Biochemist: The target is the chaperone CsgH: MNSRTLFGTTDDTRIKACGIAVLGTDWAEFSPFIQAADDFNGSFEIGVVKTSRSGTSQTRQTNRIHVGVFAGTQIRLDRPASVALQMKVMDETGKVVCHLAQSIELDAASNL

The starting nanobody, numbered sequentially like the target, is: EVQLVESGGGLVQAGGSLRLSCVASGITVSRAILAWYRQPPGNERDWVATIAGDGSKYADSVKGRFTVSRDNAKNTLYLQMNSLEPEDTATYYCWDLKHRIWGQGTLVTVSS

Structure prediction before any mutation:
Amino acid sequence: MNSRTLFGTTDDTRIKACGIAVLGTDWAEFSPFIQAADDFNGSFEIGVVKTSRSGTSQTRQTNRIHVGVFAGTQIRLDRPASVALQMKVMDETGKVVCHLAQSIELDAASNL
Amino acid sequence: EVQLVESGGGLVQAGGSLRLSCVASGITVSRAILAWYRQPPGNERDWVATIAGDGSKYADSVKGRFTVSRDNAKNTLYLQMNSLEPEDTATYYCWDLKHRIWGQGTLVTVSS
């Protein structure tokens, strides 16, 4: 099983870890996650731009975070593809407390 | 039902090493976002490390001394603790982010 974790950047002590887990063999499954203080409330957004032989697609997901912990809805993409990922986590004041921007390549051989 | 069971704690002299185990049931460790926390006597629980996919992140106080890992065949999470200090004395807990489930804990005592 191939798996990879893309950790977001944070310097806010309320955030212990945040990022996107990339899992699977036949499909790439992108699972956003936020591990924060128990009383944290806020929101996250994730943007995914996929480019493949069949064209370009965009997916955007926005969710509220209640009670400090979130494991987001999986985004599934077929292979091969180039994927640009953006993720932001914001607190109740709109402050960005975690961010991620990264491009990855999904190979036809499922070696991610 | 998700269960996490820690073991491997004990009494060790400063400078020593221990490996803690967390055996999981009801979840697949290779697909889970898992963490170690510790609670020193008379204090609040502190985050130690998180593992997600092929990546891990550590608290500054343990970085370079502790290593988190998994054995997917045994569905077990490990914490390798090296160069132990008296300040590492605590009850250690594993944590499953998605289900918000703690184990019962295993006590580590580091003597000077």

All structures and outcomes here are computed, not measured.

If we make p.Ile33Met, p.Asp54Gln and p.Ser56Phe in the binder, do we lose affinity?

Structural biologist: Yes, predicted affinity falls. Originally, binder Ile33 rests against target Phe33, binder Asp54 hydrogen-bonds to the target's Thr5 backbone, and binder Ser56 grazes target Phe7. The variant cannot be placed reliably, so its contacts are unknown. The start remains our working design.

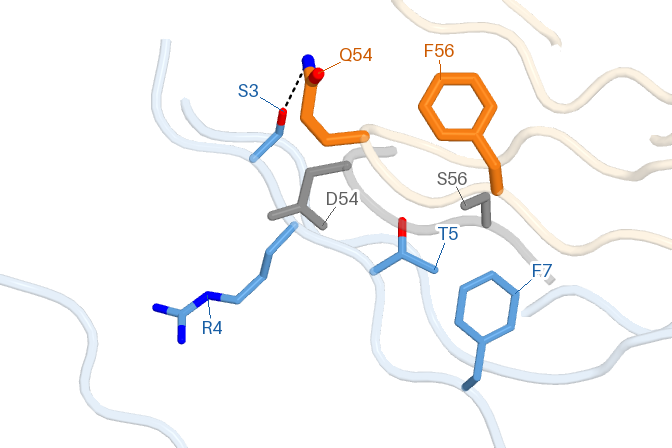
Replacements p.Asp54Gln and p.Ser56Phe near target Thr5 and Phe7, with old side chains gray, new ones orange and target residues blue. Each close-up shows one of several predicted models, with close polar atoms joined by dashes; the description keeps to bonds found in a majority of the models.

Biochemist: Rank p.Gly53Glu with p.Leu97Phe against the working design: which binds more strongly?

Structural biologist: The working design, by a wide predicted margin. Its Gly53 backbone hydrogen-bonds to target Thr5, and its Leu97 lies against target Gln35 and Val69. Added charge in CDR2 or bulk in CDR3 could be responsible.

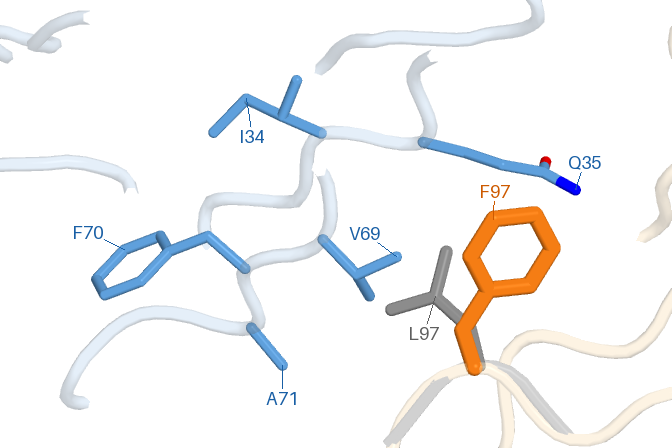
Replacement p.Leu97Phe, overlaid on the earlier pose, near target Gln35 and Val69.

Biochemist: Would p.Ala35His with p.Asp54Tyr bind weaker or stronger?

Structural biologist: Much weaker, the prediction says. Binder Ala35 only brushes target Gln35, so histidine may crowd that spot, while tyrosine removes an acid beside target Arg4.

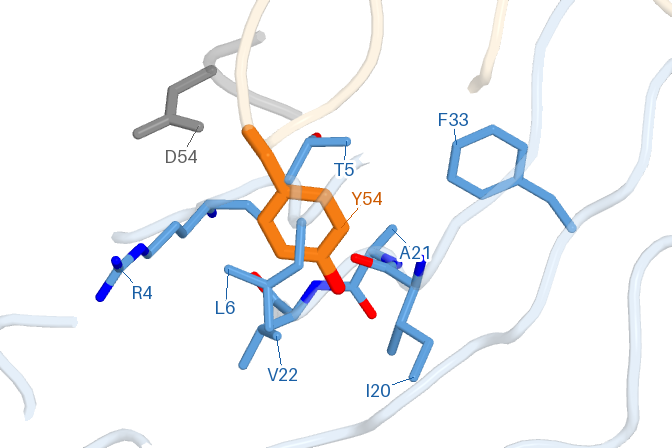
Replacement p.Asp54Tyr, overlaid on the earlier pose, near target Arg4 and Thr5.

Biochemist: I only have budget for improvements. Does p.Leu97Phe with p.Arg100Lys qualify?

Structural biologist: It doesn't; computed binding goes down. Both original CDR3 residues touch target Val69, and binder Arg100 hydrogen-bonds to its backbone. Lysine may not reproduce that bond.

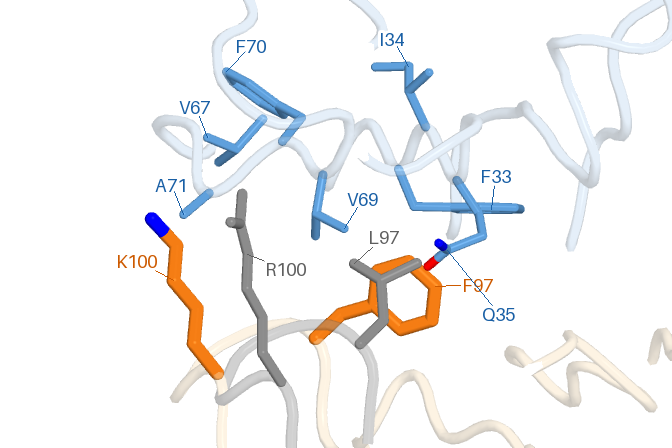
Replacements p.Leu97Phe and p.Arg100Lys near target Gln35 and Val69.

Biochemist: With p.Arg31Pro and p.Gly53Arg, does the binder become less sticky?

Structural biologist: Yes, far less sticky in the model. Binder Arg31, in CDR1, contacts target Met1 and forms a salt bridge with target Glu29. Proline cannot make that bridge, though either replacement could explain the loss.

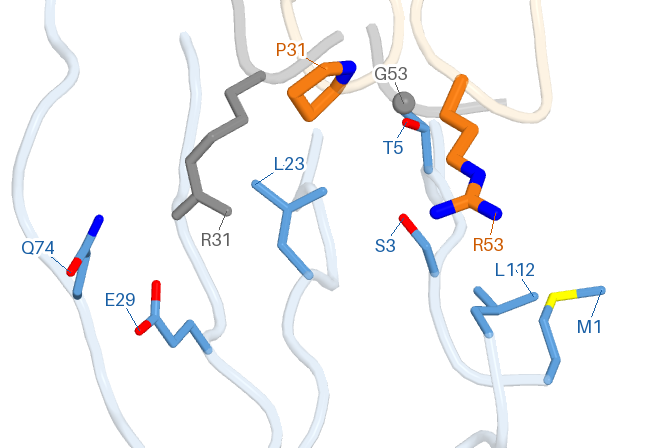
Replacements p.Arg31Pro and p.Gly53Arg near target Met1, Thr5 and Glu29.

Biochemist: Is p.Asp54Thr with p.Arg100Met likely to hurt the interaction?

Structural biologist: Yes, it is predicted to hurt badly. Both original residues hydrogen-bond to the target's backbone, at Thr5 and Val69 respectively, so two loops may lose their anchors together.

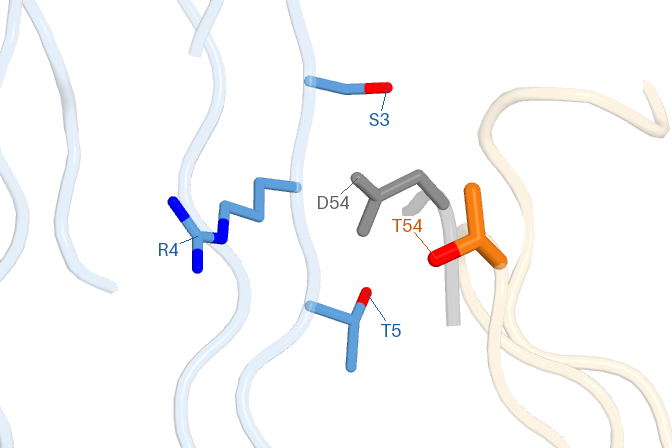
Replacement p.Asp54Thr beside target Ser3, Arg4 and Thr5.

Biochemist: If we make p.Arg31Phe and p.Gly53Arg, do we lose affinity?

Structural biologist: Yes, modelled affinity falls sharply. Phenylalanine cannot form the salt bridge to target Glu29 either, and binder Arg53 might bring an unwelcome positive charge near target Arg4.

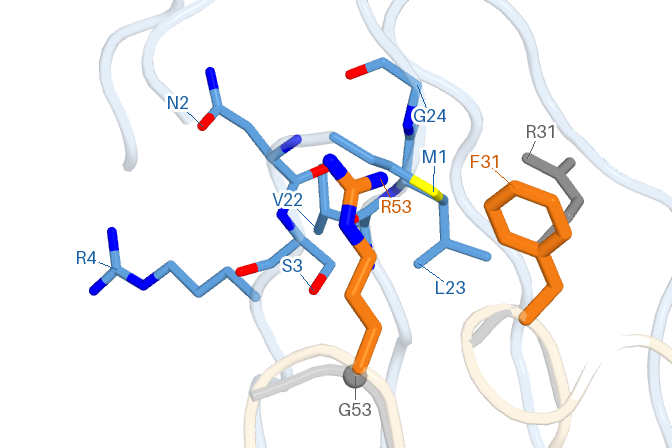
Replacements p.Arg31Phe and p.Gly53Arg, overlaid on the earlier pose, near target Met1 and Arg4.

Biochemist: Which binds more strongly, the working design or p.Ile33Asn with p.Asp54Lys?

Structural biologist: The working design is predicted to be far stronger. Asparagine is probably a poorer partner for target Phe33's ring than isoleucine, and lysine reverses the charge beside target Arg4.

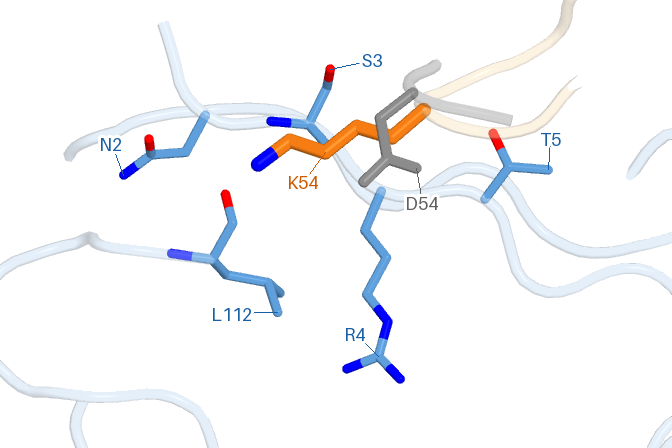
Replacement p.Asp54Lys, overlaid on the earlier pose, near target Ser3 and Arg4.

Biochemist: Would p.Ile33Arg with p.Thr50Ile be weaker or stronger?

Structural biologist: Much weaker, as computed. Binder Thr50 touches target Ala17 and hydrogen-bonds to target Gln35. Isoleucine lacks its hydroxyl, while arginine puts a charge where a hydrocarbon met target Phe33.

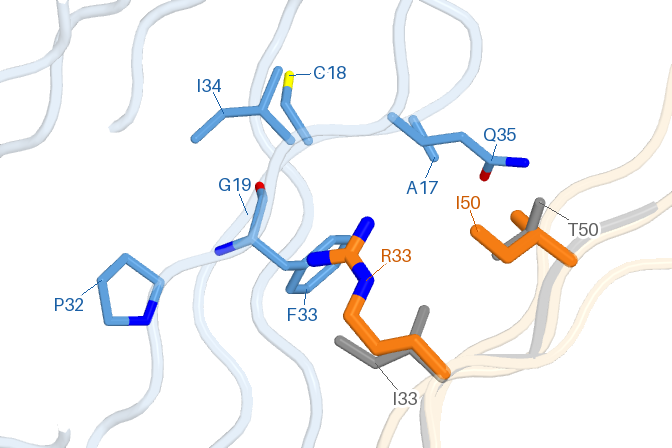
Replacements p.Ile33Arg and p.Thr50Ile, overlaid on the earlier pose, near target Phe33 and Gln35.

Biochemist: Does combining p.Arg31Ile, p.Thr50Ser and p.Asp54Pro earn a place in my budget?

Structural biologist: It doesn't; predicted binding drops steeply. This step gives up the charge paired with target Glu29, trims a side chain touching target Ala17 and may distort CDR2 with proline. Their effects cannot be separated.

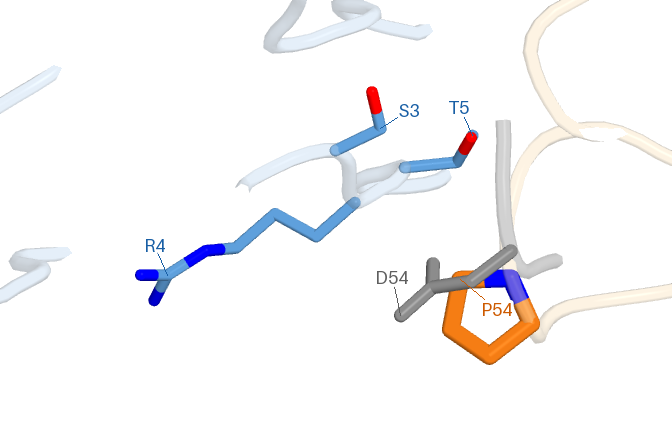
Replacement p.Asp54Pro beside target Ser3, Arg4 and Thr5.

Biochemist: Do p.Asp54Gln and p.Gly55Tyr make the binder less sticky?

Structural biologist: Yes, much less, by prediction. Binder Gly55 only skims target Thr5 and Phe7, but its flexibility may help the loop turn. Glutamine also removes the neighboring negative charge.

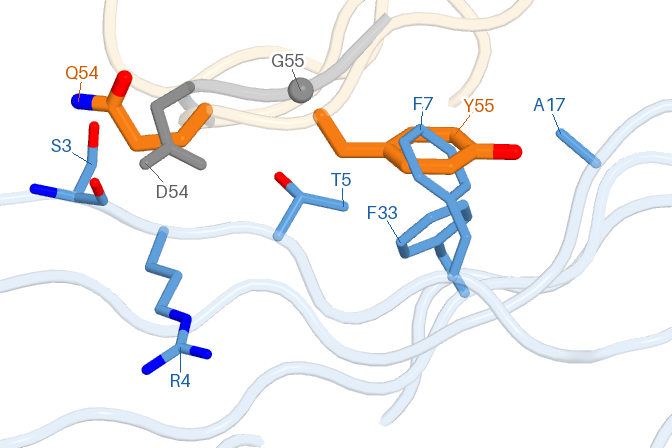
Replacements p.Asp54Gln and p.Gly55Tyr, overlaid on the earlier pose, near target Thr5 and Phe7.

Biochemist: Could you tell me whether p.Gly53Asn with p.Asp54Ser hurts the interaction?

Structural biologist: Yes, it is expected to. Both original residues hydrogen-bond to target Thr5, and the new polar pair may disturb that arrangement without adding useful packing.

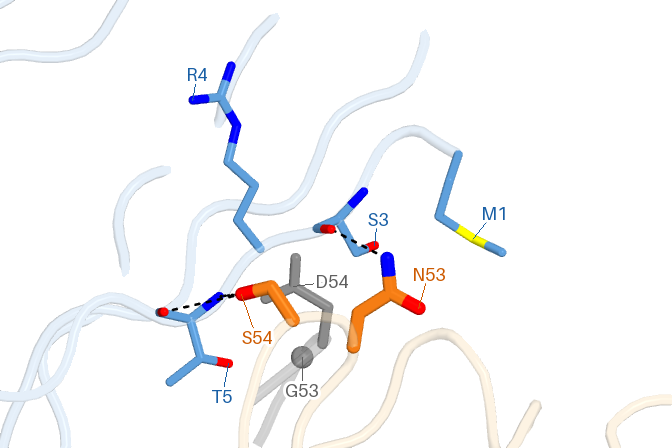
Replacements p.Gly53Asn and p.Asp54Ser near target Arg4 and Thr5.

Biochemist: Do we lose affinity with p.Lys57Arg and p.Leu97Phe?

Structural biologist: Yes, computed affinity falls. Binder Lys57 leans on target Phe7, and arginine keeps its charge but changes its shape. Every variant with binder Phe97 loses ground, suggesting a poor fit, although it never appears alone.

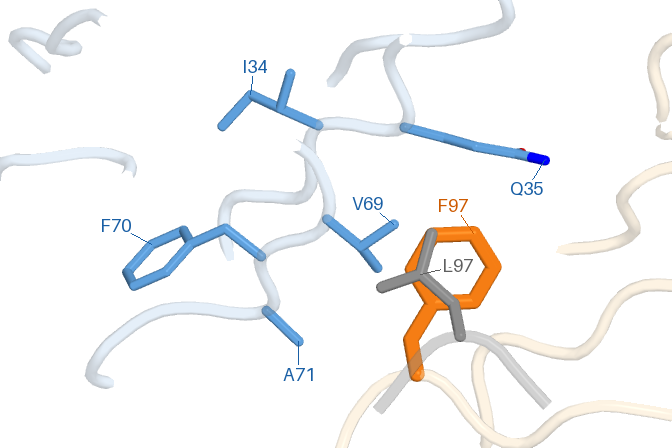
Replacement p.Leu97Phe near target Gln35, Val69 and Phe70.

Biochemist: How does p.Ala52Ser with p.Gly53His rank against the working design?

Structural biologist: The working design binds far more strongly in the model. Its Ala52 and Gly53 backbones both hydrogen-bond to target Thr5, and the alanine also meets target Phe33. More polar side chains may suit that partly hydrophobic surface poorly.

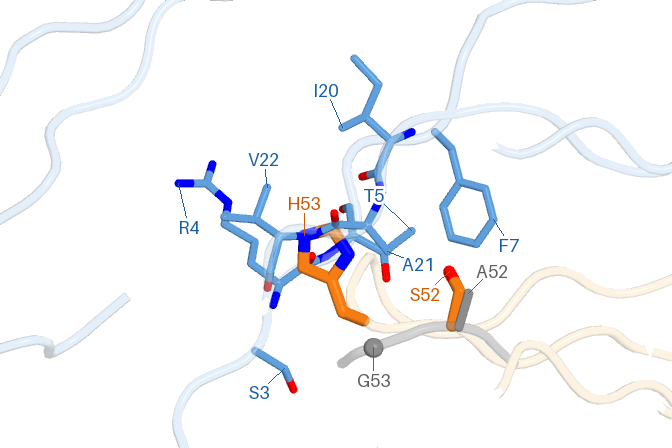
Replacements p.Ala52Ser and p.Gly53His, overlaid on the earlier pose, near target Thr5 and Ala21.

Biochemist: Would p.Gly55Leu with p.Trp95Leu bind weaker or stronger?

Structural biologist: Weaker, by prediction. Binder Gly55 and Trp95 make only glancing contacts, the latter with target Gln35, so contacts explain little. No variant so far has a dependable pose, so these explanations rest on the starting contacts, and none of their replacements is kept.

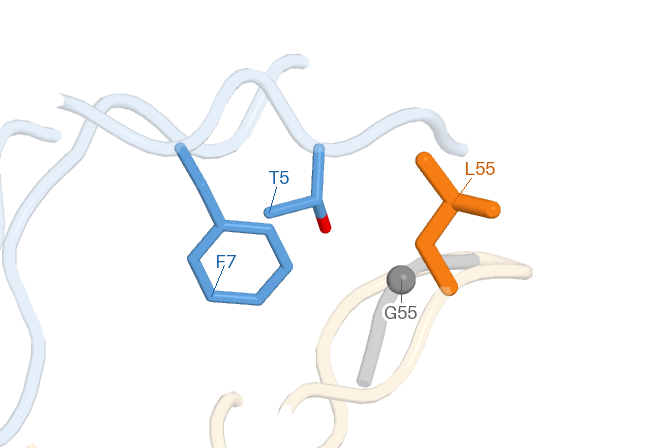
Replacement p.Gly55Leu near target Thr5 and Phe7.

Biochemist: On my budget, does p.Gly53Phe with p.Lys98Arg qualify?

Structural biologist: It qualifies; predicted binding goes up. Where glycine offers a backbone hydrogen bond to target Thr5, binder Phe53 instead lies against target Ser3, Ala21, Val22 and Leu23, a largely nonpolar patch suited to an aromatic ring. Binder Trp95 also settles against target Gln35. Neither lysine nor arginine at binder position 98 makes a lasting contact here, so phenylalanine is the likelier contributor, though this step does not isolate it. Both replacements enter the working design.

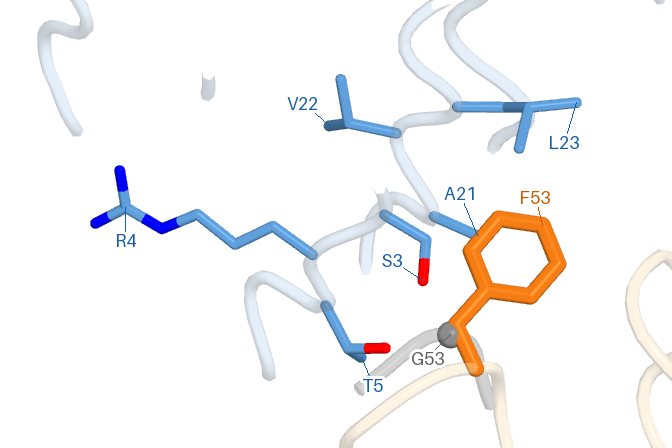
Replacement p.Gly53Phe near target Ser3, Ala21, Val22 and Leu23.

Biochemist: With p.Thr50Gln and p.Lys57Ala, does the binder become less sticky?

Structural biologist: Yes, far less sticky, as modelled. In the working design, Thr50 touches target Ala17 and hydrogen-bonds to target Gln35, while binder Lys57 lies along target Phe7 and Ala17. The variant's placement is uncertain, but glutamine may be too long to keep that bond, and alanine too short to supply the packing. Neither is carried forward.

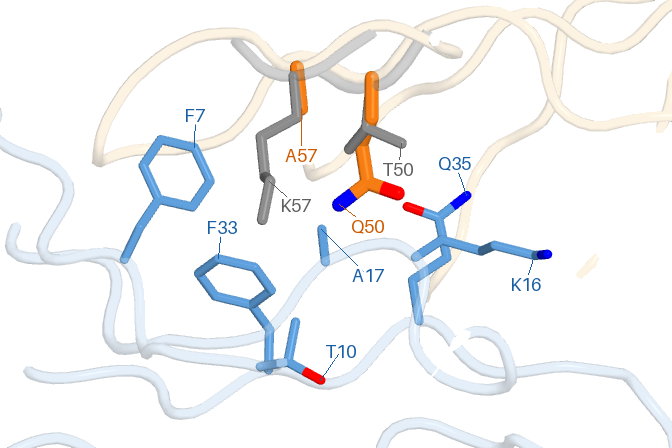
Replacements p.Thr50Gln and p.Lys57Ala, overlaid on the earlier pose, near target Phe7, Ala17 and Gln35.

Biochemist: Could you let me know whether p.Ala52Val with p.Asp54Glu is likely to hurt?

Structural biologist: No, it is actually predicted to help. Binder Val52 keeps alanine's backbone hydrogen bond to target Thr5 and its contact with target Phe33, and adds packing against that threonine. Binder Glu54 only grazes target Ser3, Arg4 and Thr5 at this stage, giving up aspartate's hydrogen bonds but preserving the negative charge. The extra packing may outweigh that loss, although the two effects cannot be separated. Both join the working design.

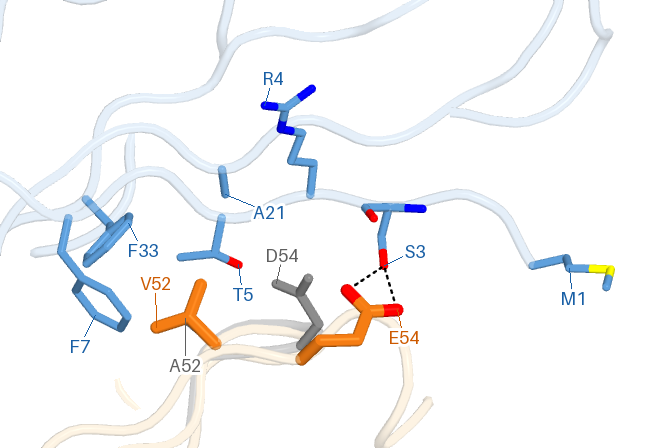
Replacements p.Ala52Val and p.Asp54Glu near target Arg4, Thr5 and Phe33.

Biochemist: If we make p.Val29Ile, p.Ala32Ser and p.Leu97Thr, do we lose affinity?

Structural biologist: No, we gain predicted affinity. Binder Leu97 contacts target Gln35, Gly68 and Val69, whereas the smaller threonine contacts target Gln35, Val67 and Gly68. Binder Ile33 now also reaches target Gln35 and Gly68, and binder Tyr37 reaches target Ala37, which suggests a closer fit. Binder positions 29 and 32 have no consistent target contact before or after, but could influence the shape of CDR1, so no single replacement gets the credit. All three are kept.

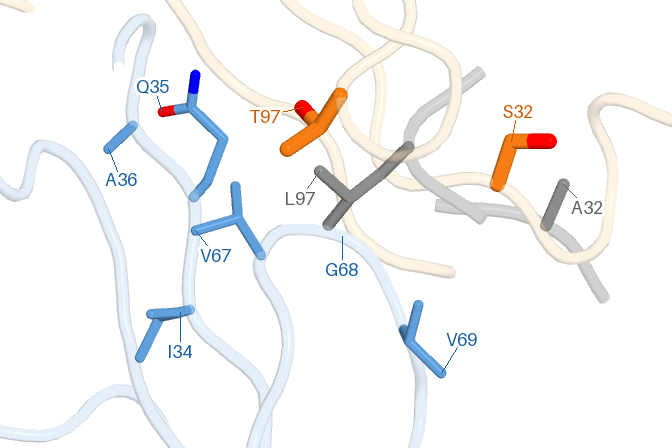
Replacements p.Leu97Thr and p.Ala32Ser, shown with target Gln35, Val67, Gly68 and Val69.

Biochemist: Which design is best overall?

Structural biologist: The one carrying p.Val29Ile, p.Ala32Ser, p.Ala52Val, p.Gly53Phe, p.Asp54Glu, p.Leu97Thr and p.Lys98Arg. It is predicted to bind far better than the start, with a confidently modelled interface. Its sequence is: EVQLVESGGGLVQAGGSLRLSCVASGITISRSILAWYRQPPGNERDWVATIVFEGSKYADSVKGRFTVSRDNAKNTLYLQMNSLEPEDTATYYCWDTRHRIWGQGTLVTVSS

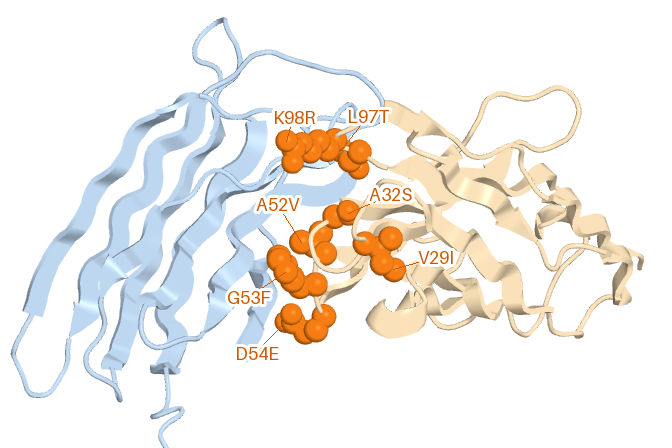
The whole final complex, with the target pale blue, the binder pale orange and side chains that differ from the start as orange spheres.

Biochemist: So what does this target want from a binder?

Structural biologist: The predictions favor a hydrophobic center, with binder Ile33 and Val52 against target Phe33 and Phe70, and binder Phe53 covering target Ala21, Leu23 and Phe70. Beside it they favor an acid at binder position 54. In the final model, that glutamate rests on target Arg4 and hydrogen-bonds to target Ser3 and the Thr5 backbone.

Target Gln35 takes hydrogen bonds from the hydroxyl-bearing binder Thr50 and framework Tyr37. Binder Trp47 meets target Lys16, while the long binder Lys57 bonds to that residue's backbone and lies along target Phe7 and Ala17. In CDR3, a compact Thr97 and the neighboring Arg98 cover the target's loop from Val67 to Val69, with binder Trp95 on target Ala37 and binder Arg100 on target Asp39.

On the binder, the predictions disfavor polar or charged side chains at 33 and 53, losing the acid at 54, replacing Thr50 or Lys57, bulk at 55 and phenylalanine at 97. Every step combines replacements, so these preferences are inferred from recurring patterns and contacts.